Student: A glutamate lies among hydrophobic side chains at this site on the target, a polymerase nucleotidyl transferase domain-containing protein from Bacteroidota. How does the 93-residue minibinder meet it?

The target sequence is: MSKKEQILQLIKKVVDKNAPDSEVYLYGSQARGNAKKLSDWDLLILLNSANVSFDFETKFMDEFYELELKTGEIFSPLIYSKNDWNSNYSITPLYENIQKEGIRLK

The starting binder is: EEEFLRLVAEAARDLSFAREFADEFIDFAREHYPDPQEIEAYLRKMGRRHGIAVLIGIAIILRNSDDGILRILGKFAYRVAFGMFMRRERRRQ

Structure prediction before any mutation:
Amino acid sequence: MSKKEQILQLIKKVVDKNAPDSEVYLYGSQARGNAKKLSDWDLLILLNSANVSFDFETKFMDEFYELELKTGEIFSPLIYSKNDWNSNYSITPLYENIQKEGIRLK
Amino acid sequence: EEEFLRLVAEAARDLSFAREFADEFIDFAREHYPDPQEIEAYLRKMGRRHGIAVLIGIAIILRNSDDGILRILGKFAYRVAFGMFMRRERRRQ
């Protein structure tokens, strides 16, 4: 199993632990296949809940920070409610880029 | 986690210090959006120069905006502030 595949499995474990019903997309340079050394792993995490509290988001980010310590990789998760993302952000350039090049992980 | 959330609560009590930095960040972001890596690099520089509390204040201001692009920028600011806080705490250990 490649290093990239190993990292993706670890990402899915973190997400499954905290939000098993979520959708997760990889985007940015890692999704495009042109990642450089030290490139972030850009992740969009879409939750089924209506709101994402600071407390929940912070706990989620803390789990990714622990994964940074274990792997040496840098993770950049964005966490939104799925309905909010699709209703209020669909006209943003970020939404468009993820539609074009995002890779669904779960 | 609990200590970072205490900093968030403290920043929320007085956002006046962060207001001008939020405006400065918005101006930069409009020039470089949608490049997340440039946005995050700018935020790390700002946090190193002015402190993590400034980034937390920016995040609170922007995440309460009625503009979806500004709310996205606020999420970036919050994520960077948290990462810098956690890395600083690890160095002290």
């Amino acid at each position: 199993m490649s290093k990239k595949e190993q990292i993706l499995q670890l990402i899915k474990k973190v997400v499954d632990k905290n939000a098993p019903d979520s959708e997760v997309y990889l985007y940015g340079s890692q999704a495009r296949g042109n990642a450089k050394k030290l490139s972030d792993w850009d992740l969009l995490i879409l939750l089924n809940s209506a709101n994402v509290s600071f407390d929940f988001e912070t706990k989620f980010m803390d789990e990714f920070y622990e994964l940074e310590l274990k792997t040496g990789e840098i993770f950049s998760p964005l966490i939104y409610s799925k309905n909010d993302w699709n209703s209020n952000y669909s006209i943003t350039p970020l939404y468009e880029n993820i539609q074009k090049e995002g890779i669904r992980l779960k | 986690e609990e200590e970072f959330l205490r900093l968030v609560a403290e920043a929320a009590r007085d956002l006046s210090f962060a207001r001008e930095f939020a405006d400065e960040f918005i101006d930069f972001a409009r020039e470089h959006y949608p490049d997340p890596q440039e946005i995050e690099a700018y935020l790390r520089k700002m946090g190193r120069r002015h402190g993590i509390a400034v980034l937390i204040g920016i995040a609170i201001i922007l995440r309460n905006s009625d503009d979806g692009i500004l709310r996205i920028l606020g999420k970036f600011a919050y994520r960077v502030a948290f990462g810098m806080f956690m890395r600083r705490e690890r160095r002290r250990q």

Tutor: That glutamate is target E57, and it forms salt bridges with binder R63 and K75. Most other contacts come from the binder's fifth helix, which crosses target helices, a strand and a loop. Every structure here is modelled, and every effect on binding comes from computation rather than measurement. Each round mutates the template, meaning the best binder so far, and is compared with it.

Student: What happens with Y78G?

Tutor: It ranks worse. In the fifth helix, binder Y78 lies against target F54, E57 and M61 and hydrogen-bonds to T58. Glycine has no side chain to do either job and tends to loosen helices. Both effects may matter, but the variant cannot be placed reliably on the target.

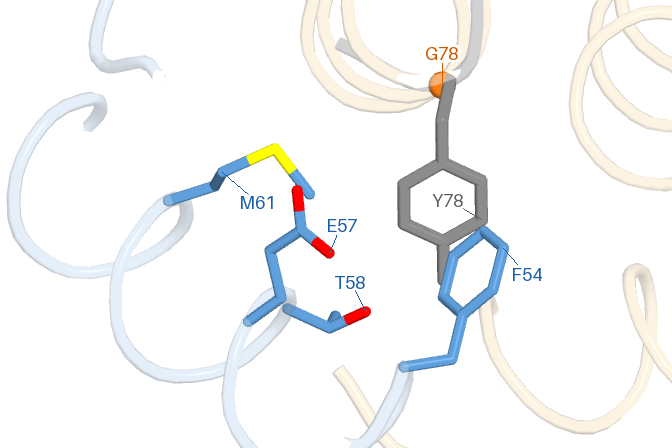
Y78G near target F54, E57, T58 and M61, with the old side chain gray, the new residue orange and the target's residues blue. Throughout, dashed lines are the polar contacts of just the one model drawn; the discussion ignores those that don't recur across predictions.

Student: And E1M, at the start of the chain?

Tutor: Predicted affinity rises, and this becomes the template. Both side chains rest against target T58 and K59, but the glutamate also puts a negative charge near target D62. Methionine probably helps by keeping the packing without the repulsion. Elsewhere, binder I72 gains contact with target W85 and binder K75 with target L78, while binder R79 loses a hydrogen bond to the backbone of target S76.

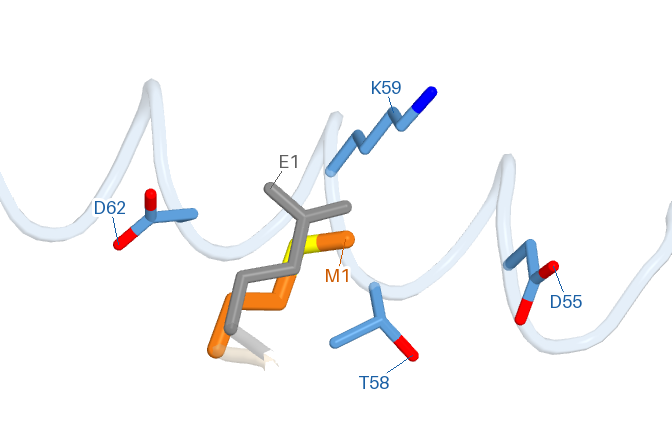
E1M beside target T58, K59 and D62.

Student: How does K75F fare?

Tutor: It ranks worse. Binder K75, in the fifth helix, pairs with target E57, hydrogen-bonds to the I79 backbone and touches L78 and Y80. Phenylalanine packs against target V52, E57 and Y80 but makes neither polar bond, which seems a poor exchange.

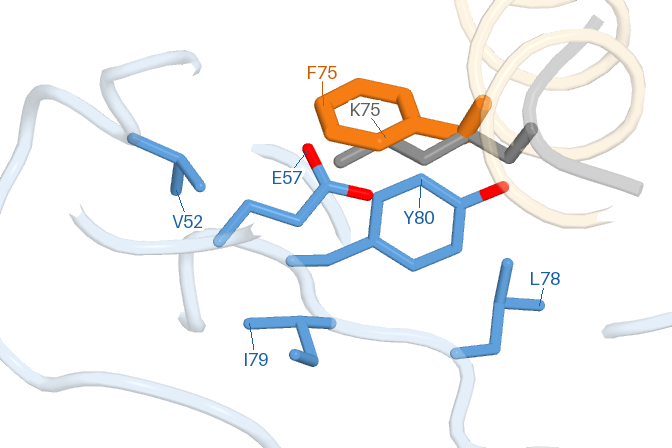
K75F among target V52, E57, I79 and Y80.

Student: What about R90N, near the end of that helix?

Tutor: Predicted affinity falls sharply. Arginine reaches target L69, whereas the shorter asparagine hydrogen-bonds to target Y65 instead. Binder I72 and K75 also lose their recently gained contacts. The new bond apparently cannot replace the packing that a long side chain supplies.

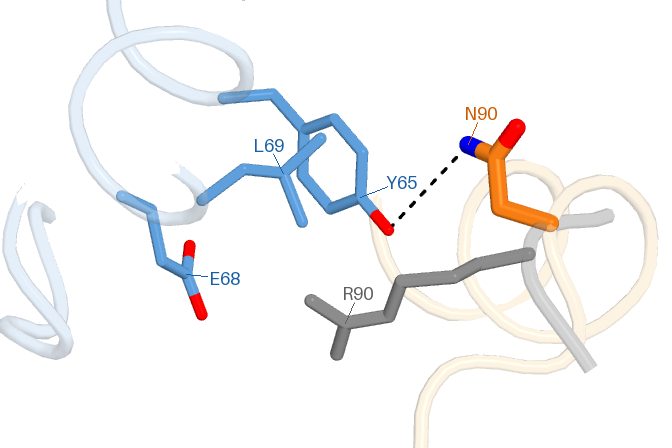
R90N with target Y65, E68 and L69.

Student: What does M1R do?

Tutor: It ranks far worse. Where methionine lies against target T58 and K59, arginine only grazes T58, and its charge may be unwelcome beside K59. Methionine outranks both charged residues tried here, suggesting that neutral packing suits this spot.

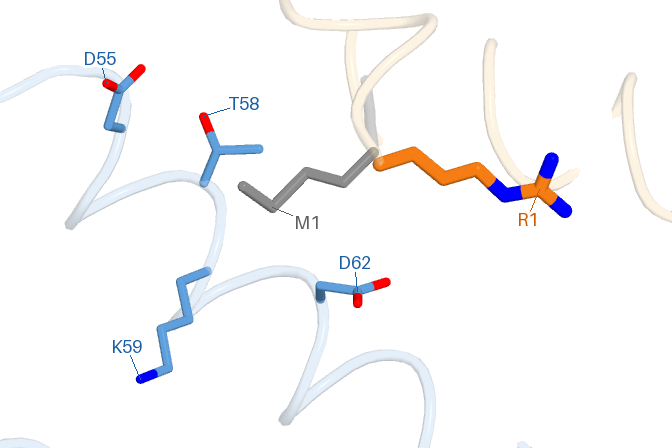
M1R near target T58, K59 and D62.

Student: And the mutation F82N?

Tutor: Predicted affinity falls steeply. The ring of binder F82, in the fifth helix, covers T58, M61 and D62 on a target helix. Asparagine is smaller and polar, so it presumably covers that surface poorly, though its model is too uncertain to show contacts.

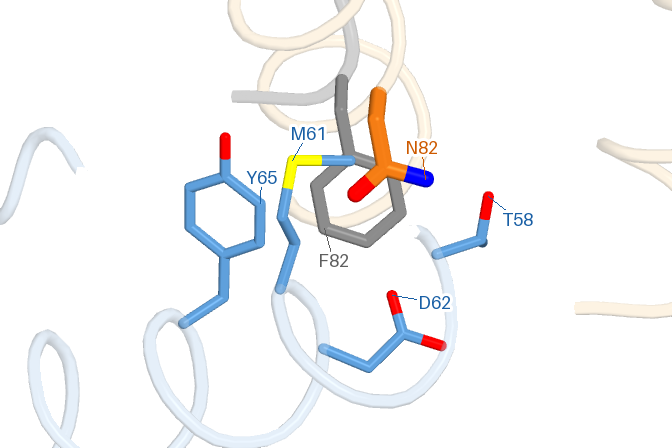
F82N alongside target T58, M61, D62 and Y65.

Student: How does F4P, in the first helix, compare?

Tutor: It ranks worse. Both side chains merely brush target T58, so the effect looks indirect. Proline may distort the start of the helix, which would fit binder M1 losing its contacts with target T58 and K59.

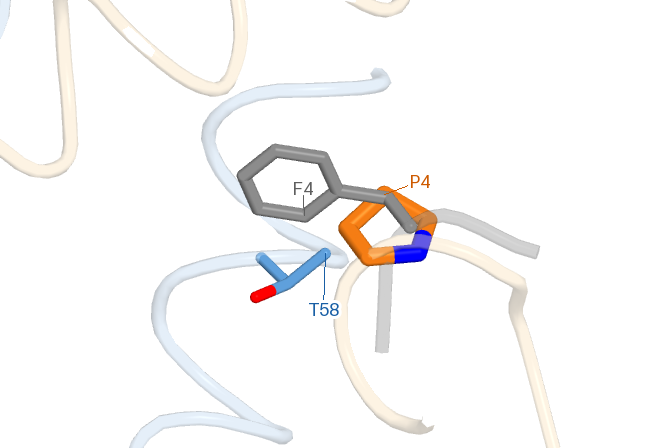
F4P next to target T58.

Student: What comes of F76I?

Tutor: This one ranks better and is carried forward. Phenylalanine, in the fifth helix, sits against target L78, which isoleucine hardly reaches. Binder K75 also loses contact with that leucine, while binder V8 meets target F54. A smaller hydrophobic side chain may let the binder settle differently, but the local contacts don't explain the gain.

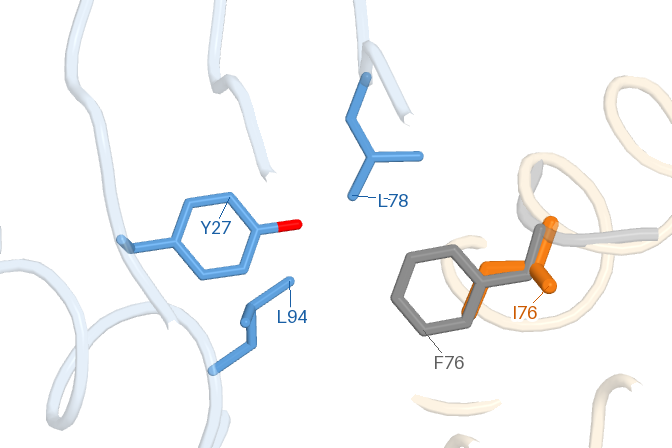
F76I with target Y27, L78 and L94.

Student: And L5D?

Tutor: It ranks much worse. From the first helix, binder L5 contacts target F54, D55 and T58. Aspartate gives up that packing and brings a like charge close to target D55, and the contact between binder V8 and target F54 disappears. Repulsion and lost hydrophobic contact probably both contribute.

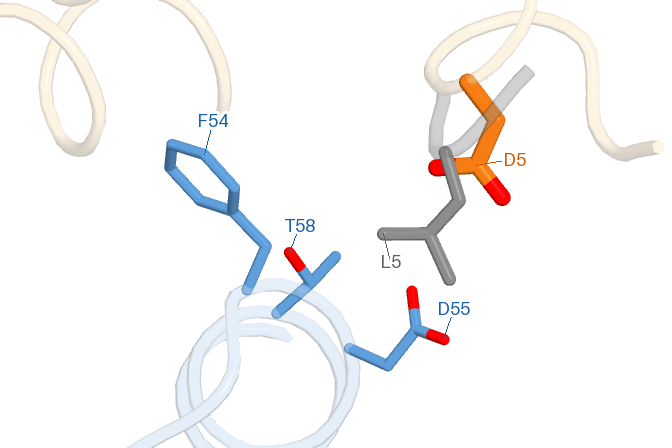
L5D beside target F54, D55 and T58.

Student: What is the result of F82E?

Tutor: Predicted affinity falls a long way, and no dependable bound arrangement emerges. Glutamate would put a negative charge where the ring meets target T58, M61 and the acidic D62. Since neutral asparagine also fares badly, losing the large hydrophobic ring is the likelier common cause.

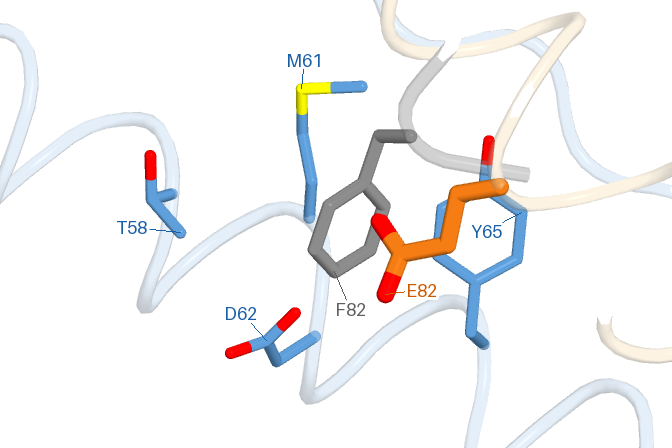
F82E near target T58, M61, D62 and Y65.

Student: How about G68P?

Tutor: Predicted affinity rises, so proline joins the template. Glycine makes only glancing contact with target Y89 and T92, whereas proline nestles against Y89, I91 and T92 in that loop. Its ring seems to fill unused space, and it sits early in the fifth helix, where proline is usually easier to accommodate.

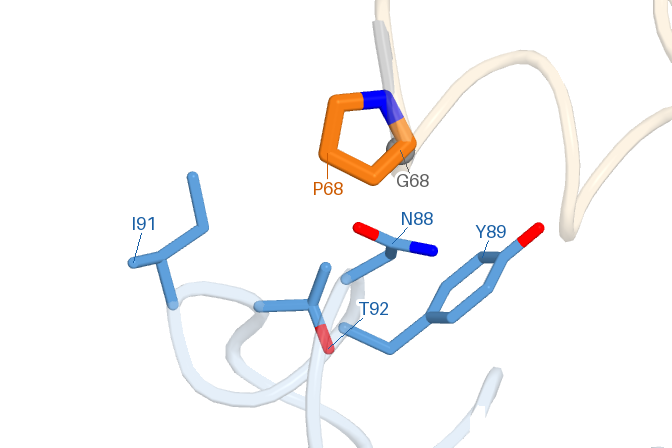
G68P among target Y89, I91 and T92.

Student: Where does K75Y rank?

Tutor: Far worse than the template. Tyrosine lies against target E57 and Y80, but lysine's salt bridge to E57 and hydrogen bond to the target I79 backbone are gone. A hydroxyl appears to be no substitute for the charged amine.

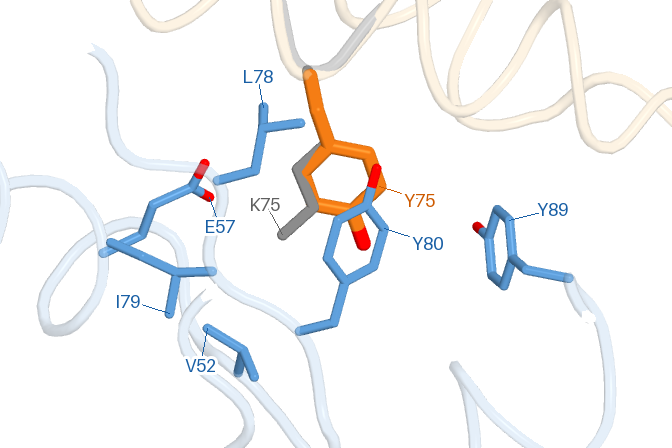
K75Y with target E57, I79 and Y80.

Student: And K75F on the current template?

Tutor: This time it ranks far worse. Phenylalanine touches target E57 and Y80 without lysine's polar bonds, and binder R90 loses a hydrogen bond that it makes to target Y65 in this template. A setback on two templates strengthens the case that lysine's chemistry matters here.

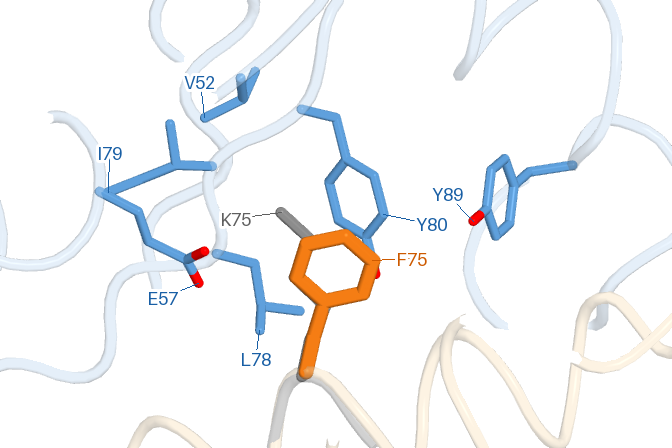
K75F beside target E57, I79 and Y80.

Student: What happens with R79P?

Tutor: It ranks better and becomes the template. Arginine contacts target M61, S76 and P77, hydrogen-bonding to the backbone of the latter two. Proline keeps only the packing with M61 and P77. Elsewhere, binder Y33 gains packing and a backbone hydrogen bond with target L94, and binder P34 meets target P93, although binder L5, V8 and R90 lose contacts. Proline often bends a helix, so a shifted fit may outweigh those losses.

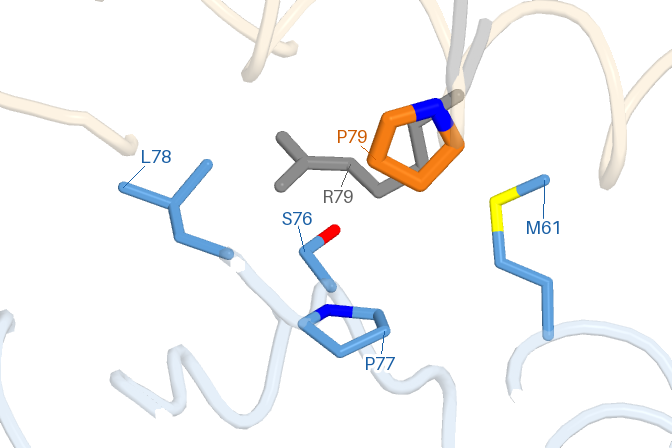
R79P near target M61, S76 and P77.

Student: And R71T?

Tutor: Predicted affinity is essentially unchanged, and the template keeps arginine. Threonine preserves the hydrogen bond from this fifth-helix position to target Y89 but loses the packing against it. That hydrogen bond may be enough, or the position may simply contribute little.

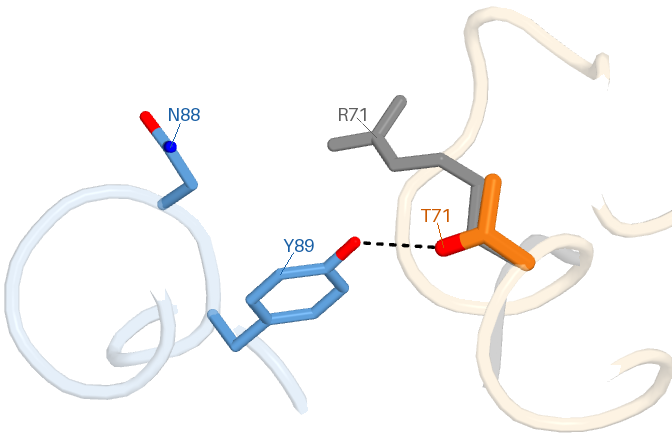
R71T alongside target N88 and Y89.

Student: What does K75Y do now that the binder carries P79?

Tutor: It ranks far worse, with no trustworthy placement on the target. The template's lysine still bonds to target E57 and the I79 backbone, so losing those bonds remains the likely explanation.

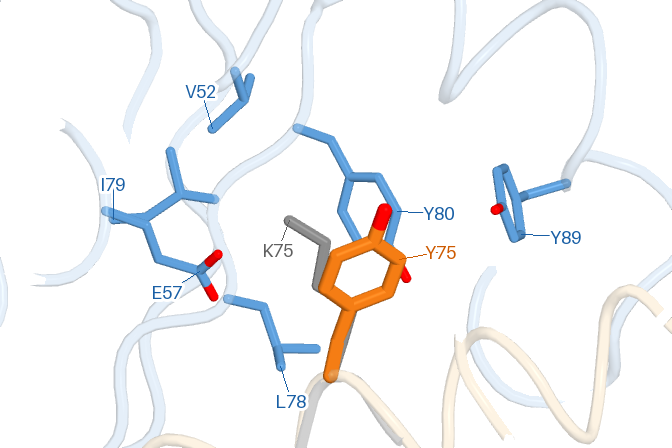
K75Y laid onto the earlier design's pose, with target E57, I79 and Y80.

Student: Which design is best overall?

Tutor: The one carrying E1M, G68P, F76I and R79P, which ranks far better than the start.

Its sequence is: MEEFLRLVAEAARDLSFAREFADEFIDFAREHYPDPQEIEAYLRKMGRRHGIAVLIGIAIILRNSDDPILRILGKIAYPVAFGMFMRRERRRQ

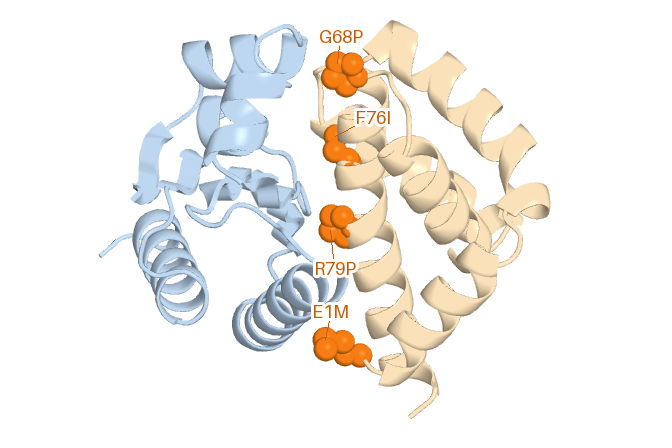
The whole final complex, with the target pale blue, the binder pale orange and the side chains that differ from the start as orange spheres.

Student: So what does this target want from a binder?

Tutor: The predictions favor a fifth helix with lysine at 75, bonding to target E57 and the I79 backbone, and the aromatic Y78 and F82 covering the target helix around T58 and M61. Hydrophobic M1 and L5 on the binder meet that same helix, and the binder's long R90 reaches target L69. Proline is favored at binder position 68, against the target's Y89 loop. Binder I76 and P79 are favored too, perhaps through overall fit, so they may not transfer to another scaffold.

The predictions argue against acidic side chains near target D55 and D62. On the binder, they also disfavor a charged side chain at position 1, proline at 4, aromatic rings at 75, and small or polar replacements for the rings at 78 and 82.